The target is a DUF2911 domain-containing protein from Flavobacteriales. Its binding site is formed mostly by loops, with a small contribution from strands, and the binder is a nanobody.

Target sequence: MKKLLFALCISASALGFAQDYSVPAASPRQKVEQQFSMSKISIDYGRPGVKGRKIFGELVPYGQVWRAGANSSTKITFGQSVNFGGKTVPAGTYGLFIIPTEKEWKVILNKDFQQWGAYTYDPKQDVVDVTVPVNKLADKQEWFEITLNPTDENSGNLVIKWDMAEAEVALKPAKLDAVIKISDKLKEIKKIETDAAKAKS

Starting nanobody: EVQLVESGGGLVQPGRSLTLSCAASGSDSDTYISGWYRQAPGKQRELVAAIKDGRTKYADSVKGRFTISRDNAKNSIYLQMNSLRPEDTALYYCARISTLVVGLAYWGQGTQVTVSS

Backbone model:
Amino acid sequence: MKKLLFALCISASALGFAQDYSVPAASPRQKVEQQFSMSKISIDYGRPGVKGRKIFGELVPYGQVWRAGANSSTKITFGQSVNFGGKTVPAGTYGLFIIPTEKEWKVILNKDFQQWGAYTYDPKQDVVDVTVPVNKLADKQEWFEITLNPTDENSGNLVIKWDMAEAEVALKPAKLDAVIKISDKLKEIKKIETDAAKAKS
Amino acid sequence: EVQLVESGGGLVQPGRSLTLSCAASGSDSDTYISGWYRQAPGKQRELVAAIKDGRTKYADSVKGRFTISRDNAKNSIYLQMNSLRPEDTALYYCARISTLVVGLAYWGQGTQVTVSS
Repeated sequence: MKKLLFALCISASALGFAQDYSVPAASPRQKVEQQFSMSKISIDYGRPGVKGRKIFGELVPYGQVWRAGANSSTKITFGQSVNFGGKTVPAGTYGLFIIPTEKEWKVILNKDFQQWGAYTYDPKQDVVDVTVPVNKLADKQEWFEITLNPTDENSGNLVIKWDMAEAEVALKPAKLDAVIKISDKLKEIKKIETDAAKAKS
Repeated sequence: EVQLVESGGGLVQPGRSLTLSCAASGSDSDTYISGWYRQAPGKQRELVAAIKDGRTKYADSVKGRFTISRDNAKNSIYLQMNSLRPEDTALYYCARISTLVVGLAYWGQGTQVTVSS
């Protein structure tokens, strides 16, 4: 009995722990998904580290196109049409790129995001760009990070941090009044379902 | 700034071997792909071999004959070229290609490889 149970534990352990190993990445990839308004926003990106280097102005020269991450393109997916820093962007998946300067970042959404290995960028495929100020962080952000911070039920800030720099792009529904009307109708539908349940004998 | 210095080129007979070396200065390799490119007269510069994080990629014309390797302690890459053919004649460039910045690459001055009878 004890010997048989011990053998089963050893067999299960050997089979379960080796299947998904890979060589550790110098810039690990992260995928995040977050509720946003009536839909979801997801972000898939590489996370390079500072590692004691000077980043903006050296590793990432000012005025050049940075893929806002490392290796494969940074991808952002909107489940609905959004206002991205004041500009309308249809639902879909886009490549995210940044042209940094000392005081501001030009944040670009581009349709061409599937360029493996070549690390290319075609500006003819740009959908929008927005320029936002760069804020100085109090503490170093060692590993490049993109987050979506909600500001209310339908809105948030896309926050991009690396080293001592931070930039934010406001995100809202493309047509907030339409979203509010749809949300009110969904609430009305929910109330009908709830009232029907209460009306049972 | 990255500085790249190639060595090991020369004149060789078909079927022989050469080893190219490239030493790099002033850069960390974790945000670069390292590689060898070549350019024959009148042709476009083309990828020969690339290496990053132990993974390699080769042009179809050199697979099985050329091997790229990296020595992290020396911040150097190598190209072992076996079974050389006249069509391998070219100026060979060492390159470091940013995985962060689009279109940013650093190039060496090149080392000539000539394969002739």

All structures and outcomes here are computed predictions, and none has been measured in an experiment. Residues are numbered sequentially along each chain, with no antibody numbering scheme.

In the starting nanobody, which is the first working design, CDR3 residues Thr99, Leu100 and Val102 form backbone hydrogen bonds with target Asn71, Arg67 and Val65, respectively. Asp30 in CDR1 makes salt bridges with target Lys51 and Arg53, and Lys57 in CDR2 rests against target Trp116.

## Variant 1

What does Thr99Gln/Leu104Arg in CDR3 do?

Result: The variant ranks lower. Gln99 still touches target Asn71 but loses threonine's backbone hydrogen bonds to Arg67 and Asn71. Arg104 keeps leucine's contact with target Pro61 and adds a hydrogen bond to the Leu59 backbone. The lost bonds may outweigh this gain, though neither mutation is isolated.

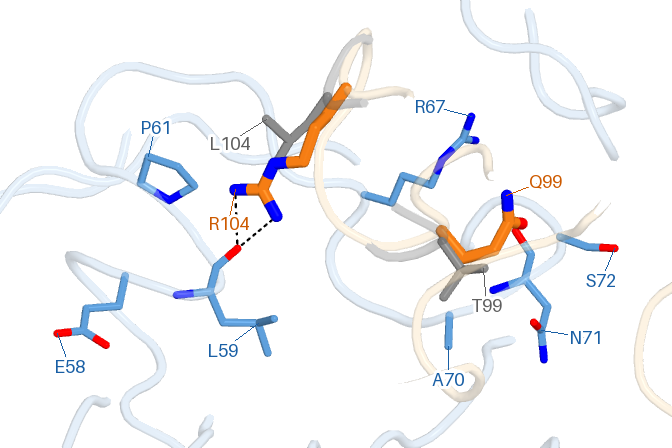
Thr99Gln/Leu104Arg, with old side chains in gray, new ones in orange, and target residues including Leu59, Pro61, Arg67 and Asn71 in blue. The close-ups each come from a single predicted structure, whose polar contacts are dashed; only those that persist from model to model count as bonds in the text.

## Variant 2

How does Asp53Val in CDR2 fare?

Result: It ranks about the same and is not kept. Aspartate only grazes target Val23 and Ala26, and valine only grazes Val23, so there seems to be little at stake at this position in the starting design.

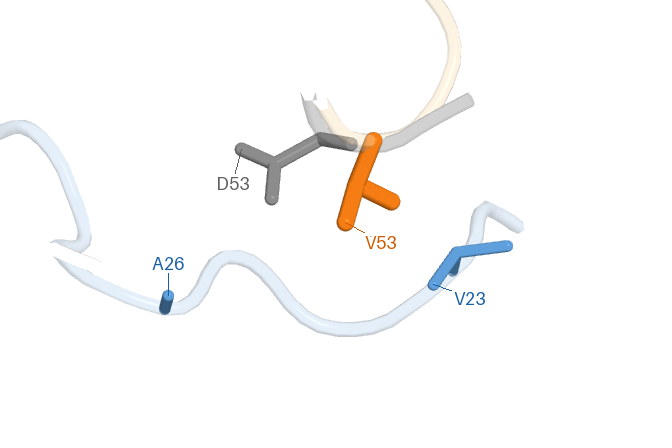
Asp53Val beside target Val23 and Ala26.

## Variant 3

What follows from Leu104Lys in CDR3?

Result: This variant ranks higher and becomes the working design. Position 104 trades packing against target Pro61 for a hydrogen bond to the Leu59 backbone, suggesting that a long hydrogen-bond donor suits this spot. CDR2 also gains contacts with target Ala25 and Trp116, while binder Val102 loses touch with target Phe97 and Thr120.

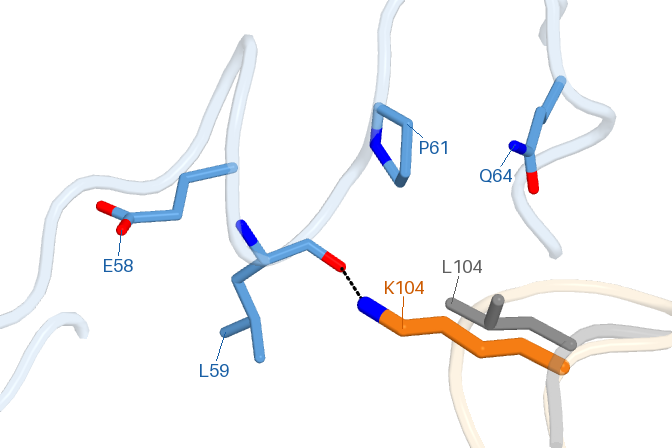
Leu104Lys with target Glu58, Leu59, Pro61 and Gln64.

## Variant 4

What is the effect of Thr31Val in CDR1?

Result: The design ranks lower. Threonine and valine alike merely brush target Arg53 and Leu59, but their neighbors change: binder Ser29 loses its hydrogen bond to target Arg53, and binder Asp30 its salt bridge with target Lys51. Valine has a methyl in place of threonine's hydroxyl, so that hydroxyl may help position the loop.

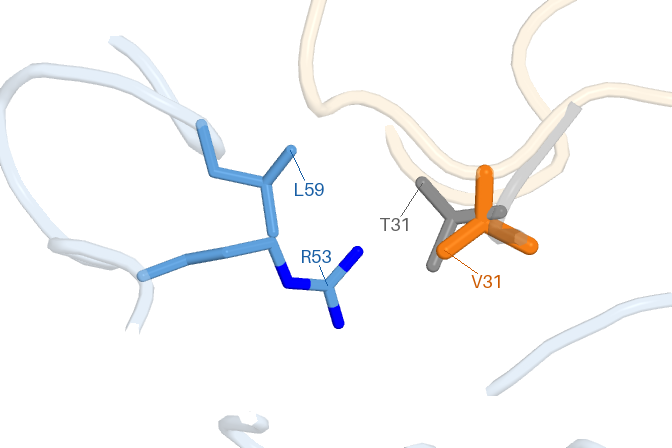
Thr31Val near target Arg53 and Leu59.

## Variant 5

How does Thr31Val/Val102Ile, spanning CDR1 and CDR3, compare with the working design?

Result: It ranks far lower. Ile102 keeps valine's backbone bond to target Val65 and extends its packing to target Arg67 and Phe97. CDR1, however, loses the same contacts as with Thr31Val alone. These contacts do not explain why the pair falls further.

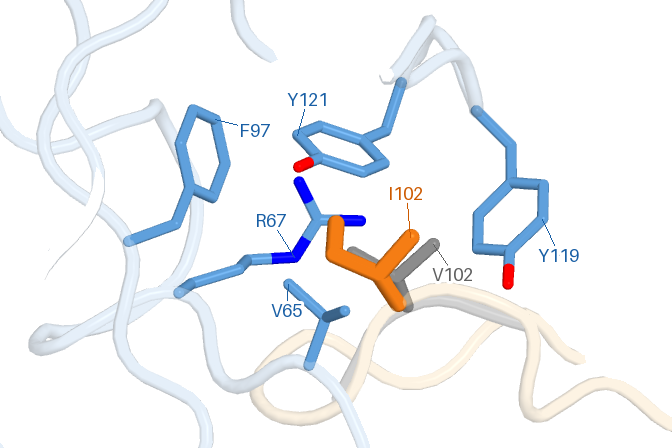
Val102Ile among target Val65, Arg67, Phe97 and Tyr121.

## Variant 6

What happens with Lys57Asn/Leu100Ile, in CDR2 and CDR3?

Result: The pair ranks higher, and both mutations are carried forward. Asn57, like lysine, lies against target Trp116 and bonds to its backbone. Ile100 retains the backbone bond to target Arg67 and packing with Pro48 and Ala70, but gives up Leu59 and Trp162. Elsewhere, binder Tyr37 and Arg55 gain hydrogen bonds to the target backbone at Gly117 and Val23. The nanobody may be seated better overall, but neither mutation can take the credit alone.

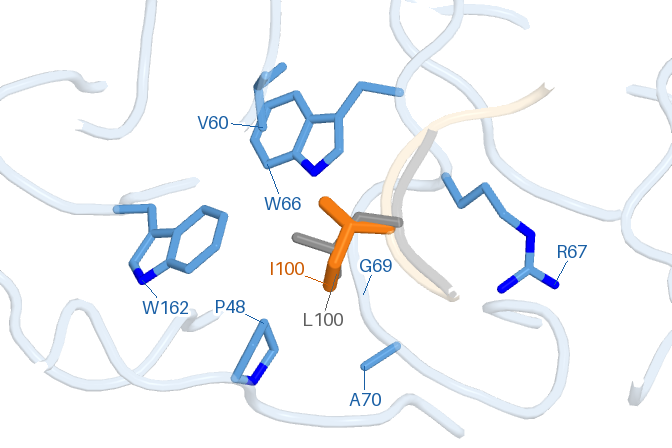
Leu100Ile with target Pro48, Arg67, Ala70 and Trp162.

## Variant 7

Where does Thr99Tyr in CDR3 place the design?

Result: It ranks far lower. Tyrosine gains a hydrogen bond to target Ser27 but loses threonine's backbone bond with Asn71 and its contact with Tyr119. Contacts in CDR1 and CDR2 also slip, suggesting that the ring is too bulky to fit without disturbing the loops.

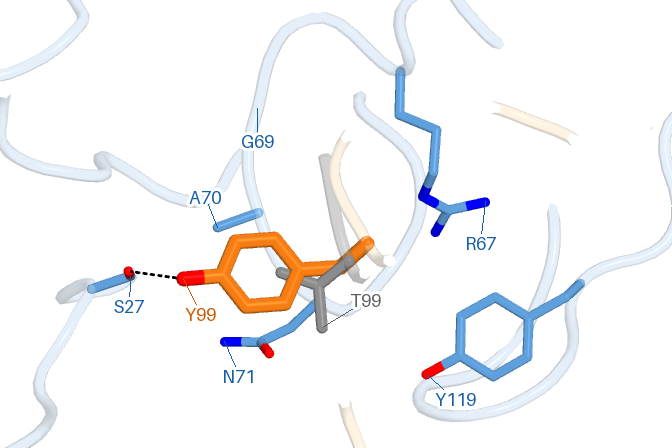
Thr99Tyr with target Ser27, Arg67, Asn71 and Tyr119.

## Variant 8

What comes of Asp53His/Lys104Tyr, in CDR2 and CDR3?

Result: The combination ranks far lower. In the working design, Asp53 now touches target Ala25 and bonds to the Ala26 backbone, whereas histidine finds no lasting contact. Tyr104 leans on target Pro61 and Gln64 but forfeits lysine's hydrogen bonds to the Glu58 and Leu59 backbone. Either loss could contribute.

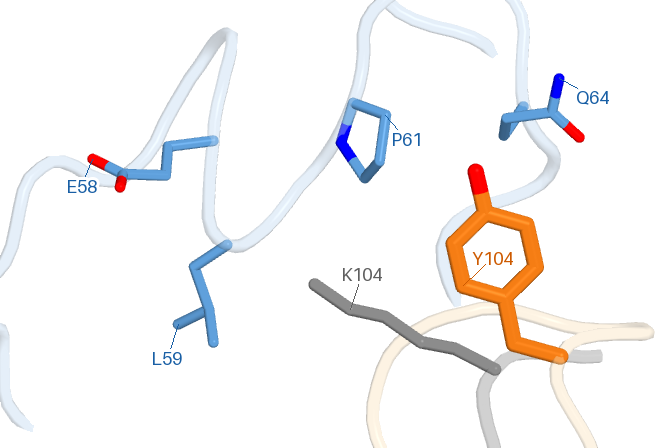
Lys104Tyr beside target Glu58, Leu59, Pro61 and Gln64.

## Variant 9

How does the design respond to Lys52Gly/Thr99Ile, in CDR2 and CDR3?

Result: It ranks far lower. Removing the Lys52 side chain ends its packing against target Asn71 and may loosen CDR2. Ile99 keeps the backbone bond with target Asn71 but loses the one to Arg67, which now bonds to binder Ser98. The two mutations' effects cannot be separated.

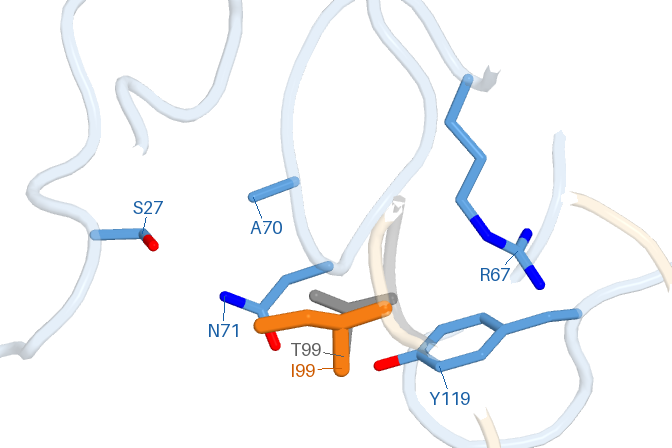
Thr99Ile with target Arg67, Ala70, Asn71 and Tyr119.

## Variant 10

What does Val101Asp in CDR3 bring?

Result: The variant ranks far lower. Valine sits against the nonpolar target residues Val60 and Pro61, where a carboxylate would probably be costly to bury. With aspartate the complex cannot be modelled reliably, so there are no new contacts to interpret.

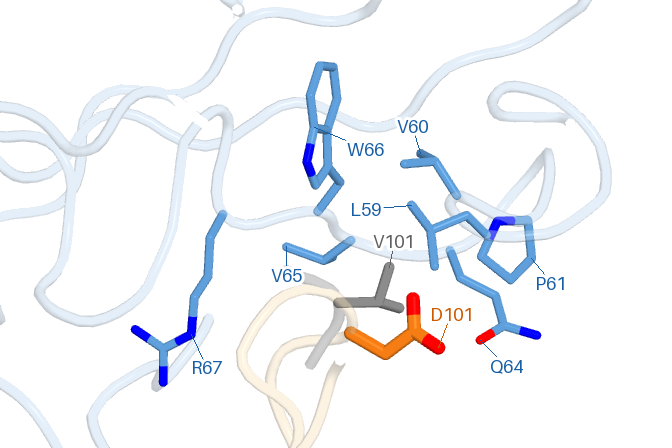
Val101Asp near target Val60, Pro61 and Gln64.

## Variant 11

How does Thr31Val fare with Asn57 and Ile100 in place?

Result: It ranks far lower than the working design. Position 31 again has only marginal target contact, yet binder Ser29 loses its bond to target Arg53, and binder Asp30 parts from target Ala26 and Lys51. The repeated pattern supports an indirect role for threonine in shaping CDR1.

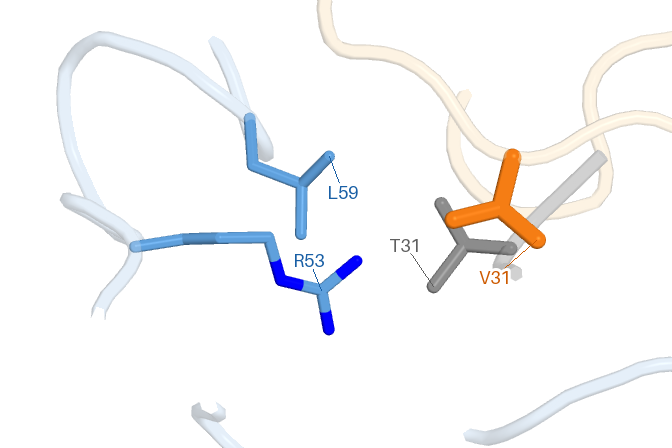
Thr31Val alongside target Arg53 and Leu59.

## Variant 12

What is the outcome of Asp53Tyr in CDR2?

Result: This mutation ranks far lower. Tyrosine makes no stable contact to replace aspartate's hold on target Ala25 and Ala26, and binder Arg55 loses its bond to target Val23. Valine may have been tolerated earlier because it is smaller, or because those contacts had not yet formed.

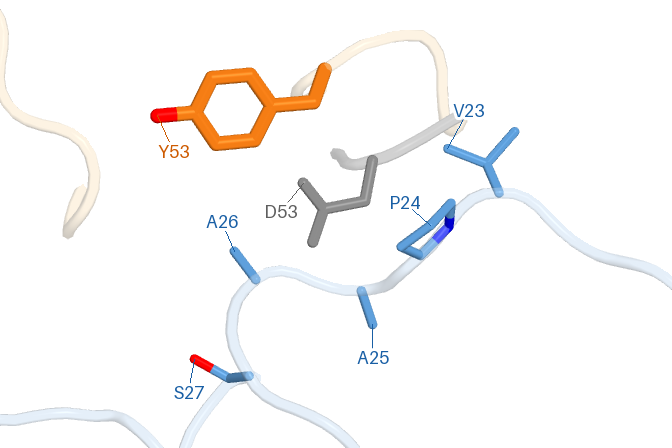
Asp53Tyr beside target Val23, Ala25 and Ala26.

## Variant 13

How does Lys104Val in CDR3 compare?

Result: It ranks lower. Short and nonpolar, valine cannot reproduce lysine's hydrogen bonds to the target backbone at Glu58 and Leu59, and it finds no steady partner. The nanobody shifts on the target, and binder Asp30 loses its salt bridge with target Lys51.

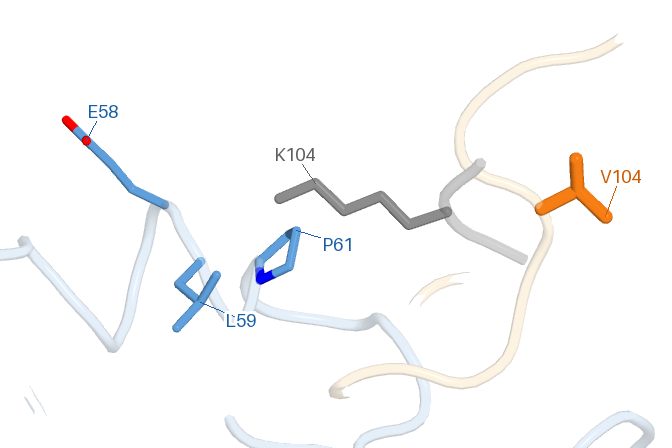
Lys104Val with target Glu58, Leu59 and Pro61.

## Variant 14

What does Val102Ile in CDR3 do on its own?

Result: It ranks higher and joins the working design. Isoleucine preserves the backbone bond to target Val65 and the packing with Val65, Arg67, Thr120 and Tyr121, and also reaches Tyr119. Its extra carbon probably fills the space more fully, and binder Ile100 regains contact with target Trp162. The drop in variant 5 may therefore reflect the accompanying Thr31Val or the different residues at 57 and 100.

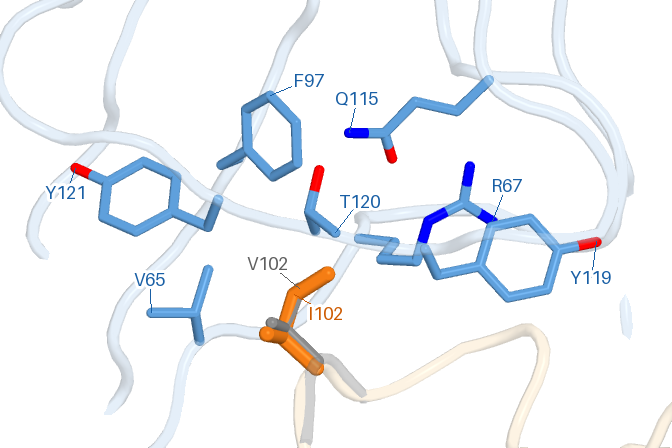
Val102Ile among target Val65, Arg67, Tyr119, Thr120 and Tyr121.

## Variant 15

What happens when Thr31Val is added to the design carrying Ile102?

Result: The variant ranks far lower. Threonine makes only glancing contact with target Arg53 and Leu59, yet with valine no dependable binding arrangement is predicted. This fits a role in supporting CDR1, though no contacts are available to confirm it.

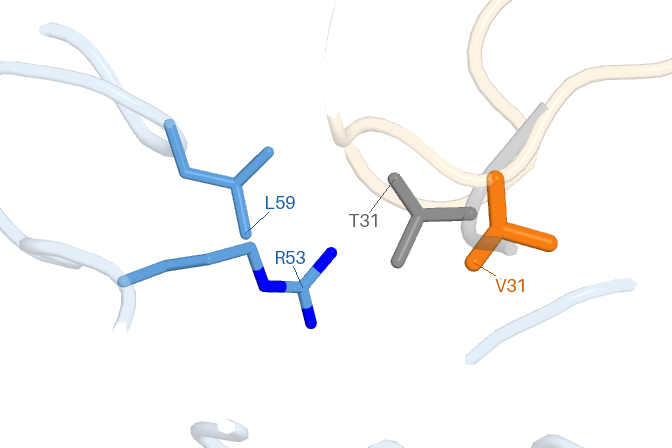
Thr31Val next to target Arg53 and Leu59.

## Variant 16

Where does Asp30Met/Thr99Tyr, in CDR1 and CDR3, rank?

Result: The pair ranks far lower. Uncharged methionine loses aspartate's salt bridges with target Lys51 and Arg53 and makes no lasting contact instead. Tyr99 keeps its backbone bonds this time and adds a hydrogen bond to target Arg53, but loses Tyr119, while binder Asp53 detaches from target Ala25 and Ala26. Lost charge pairing and added bulk may both contribute.

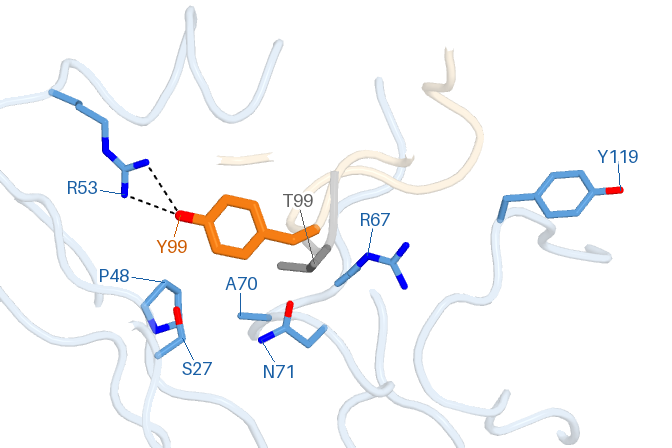
Thr99Tyr with target Arg53, Arg67, Asn71 and Tyr119.

## The final design

The best design is variant 14, carrying Lys57Asn/Leu100Ile/Val102Ile/Leu104Lys. It ranks far higher than the starting nanobody, and its interface is predicted with confidence.

Final sequence: EVQLVESGGGLVQPGRSLTLSCAASGSDSDTYISGWYRQAPGKQRELVAAIKDGRTNYADSVKGRFTISRDNAKNSIYLQMNSLRPEDTALYYCARISTIVIGKAYWGQGTQVTVSS

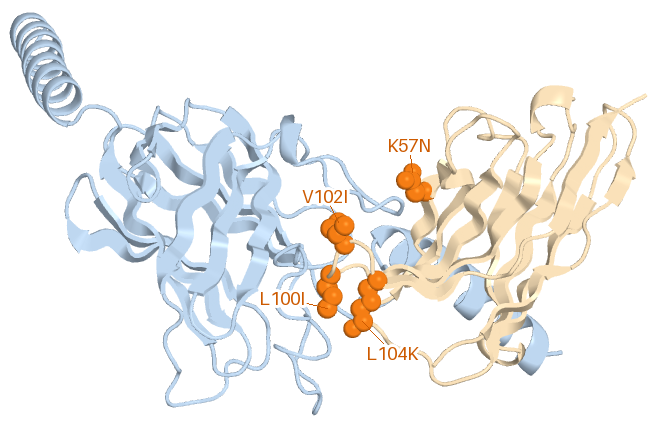
The whole final complex, with the target in pale blue, the binder in pale orange and side chains that differ from the start as orange spheres.

The predictions favor a CDR3 that pairs its backbone with target Val65, Arg67 and Asn71 and packs nonpolar side chains around those bonds. Binder Ile100 meets target Leu59, Ala70 and Trp162, binder Val101 covers target Val60 and Pro61, and binder Ile102 lies along target Tyr119 to Tyr121. Compact threonine is favored at 99, and at 104 a lysine that can donate hydrogen bonds to the target backbone at Glu58 and Leu59.

Around this core, the models favor an acidic residue at binder position 30 facing target Lys51 and Arg53, with Thr31 beside it. In CDR2, polar Asp53, Arg55 and Asn57 bond to the target backbone at Ala26, Val23 and Trp116, while framework Tyr37 and Leu47 meet target Gly117.

The binder changes predicted to be worth avoiding are valine at 31 or 104, tyrosine at 53 or 99, and aspartate at 101. Replacing Asp30 or Lys52 also looks unfavorable, though each is tested only in a pair. Even a residue with almost no target contact, such as Thr31, can matter greatly to predicted binding.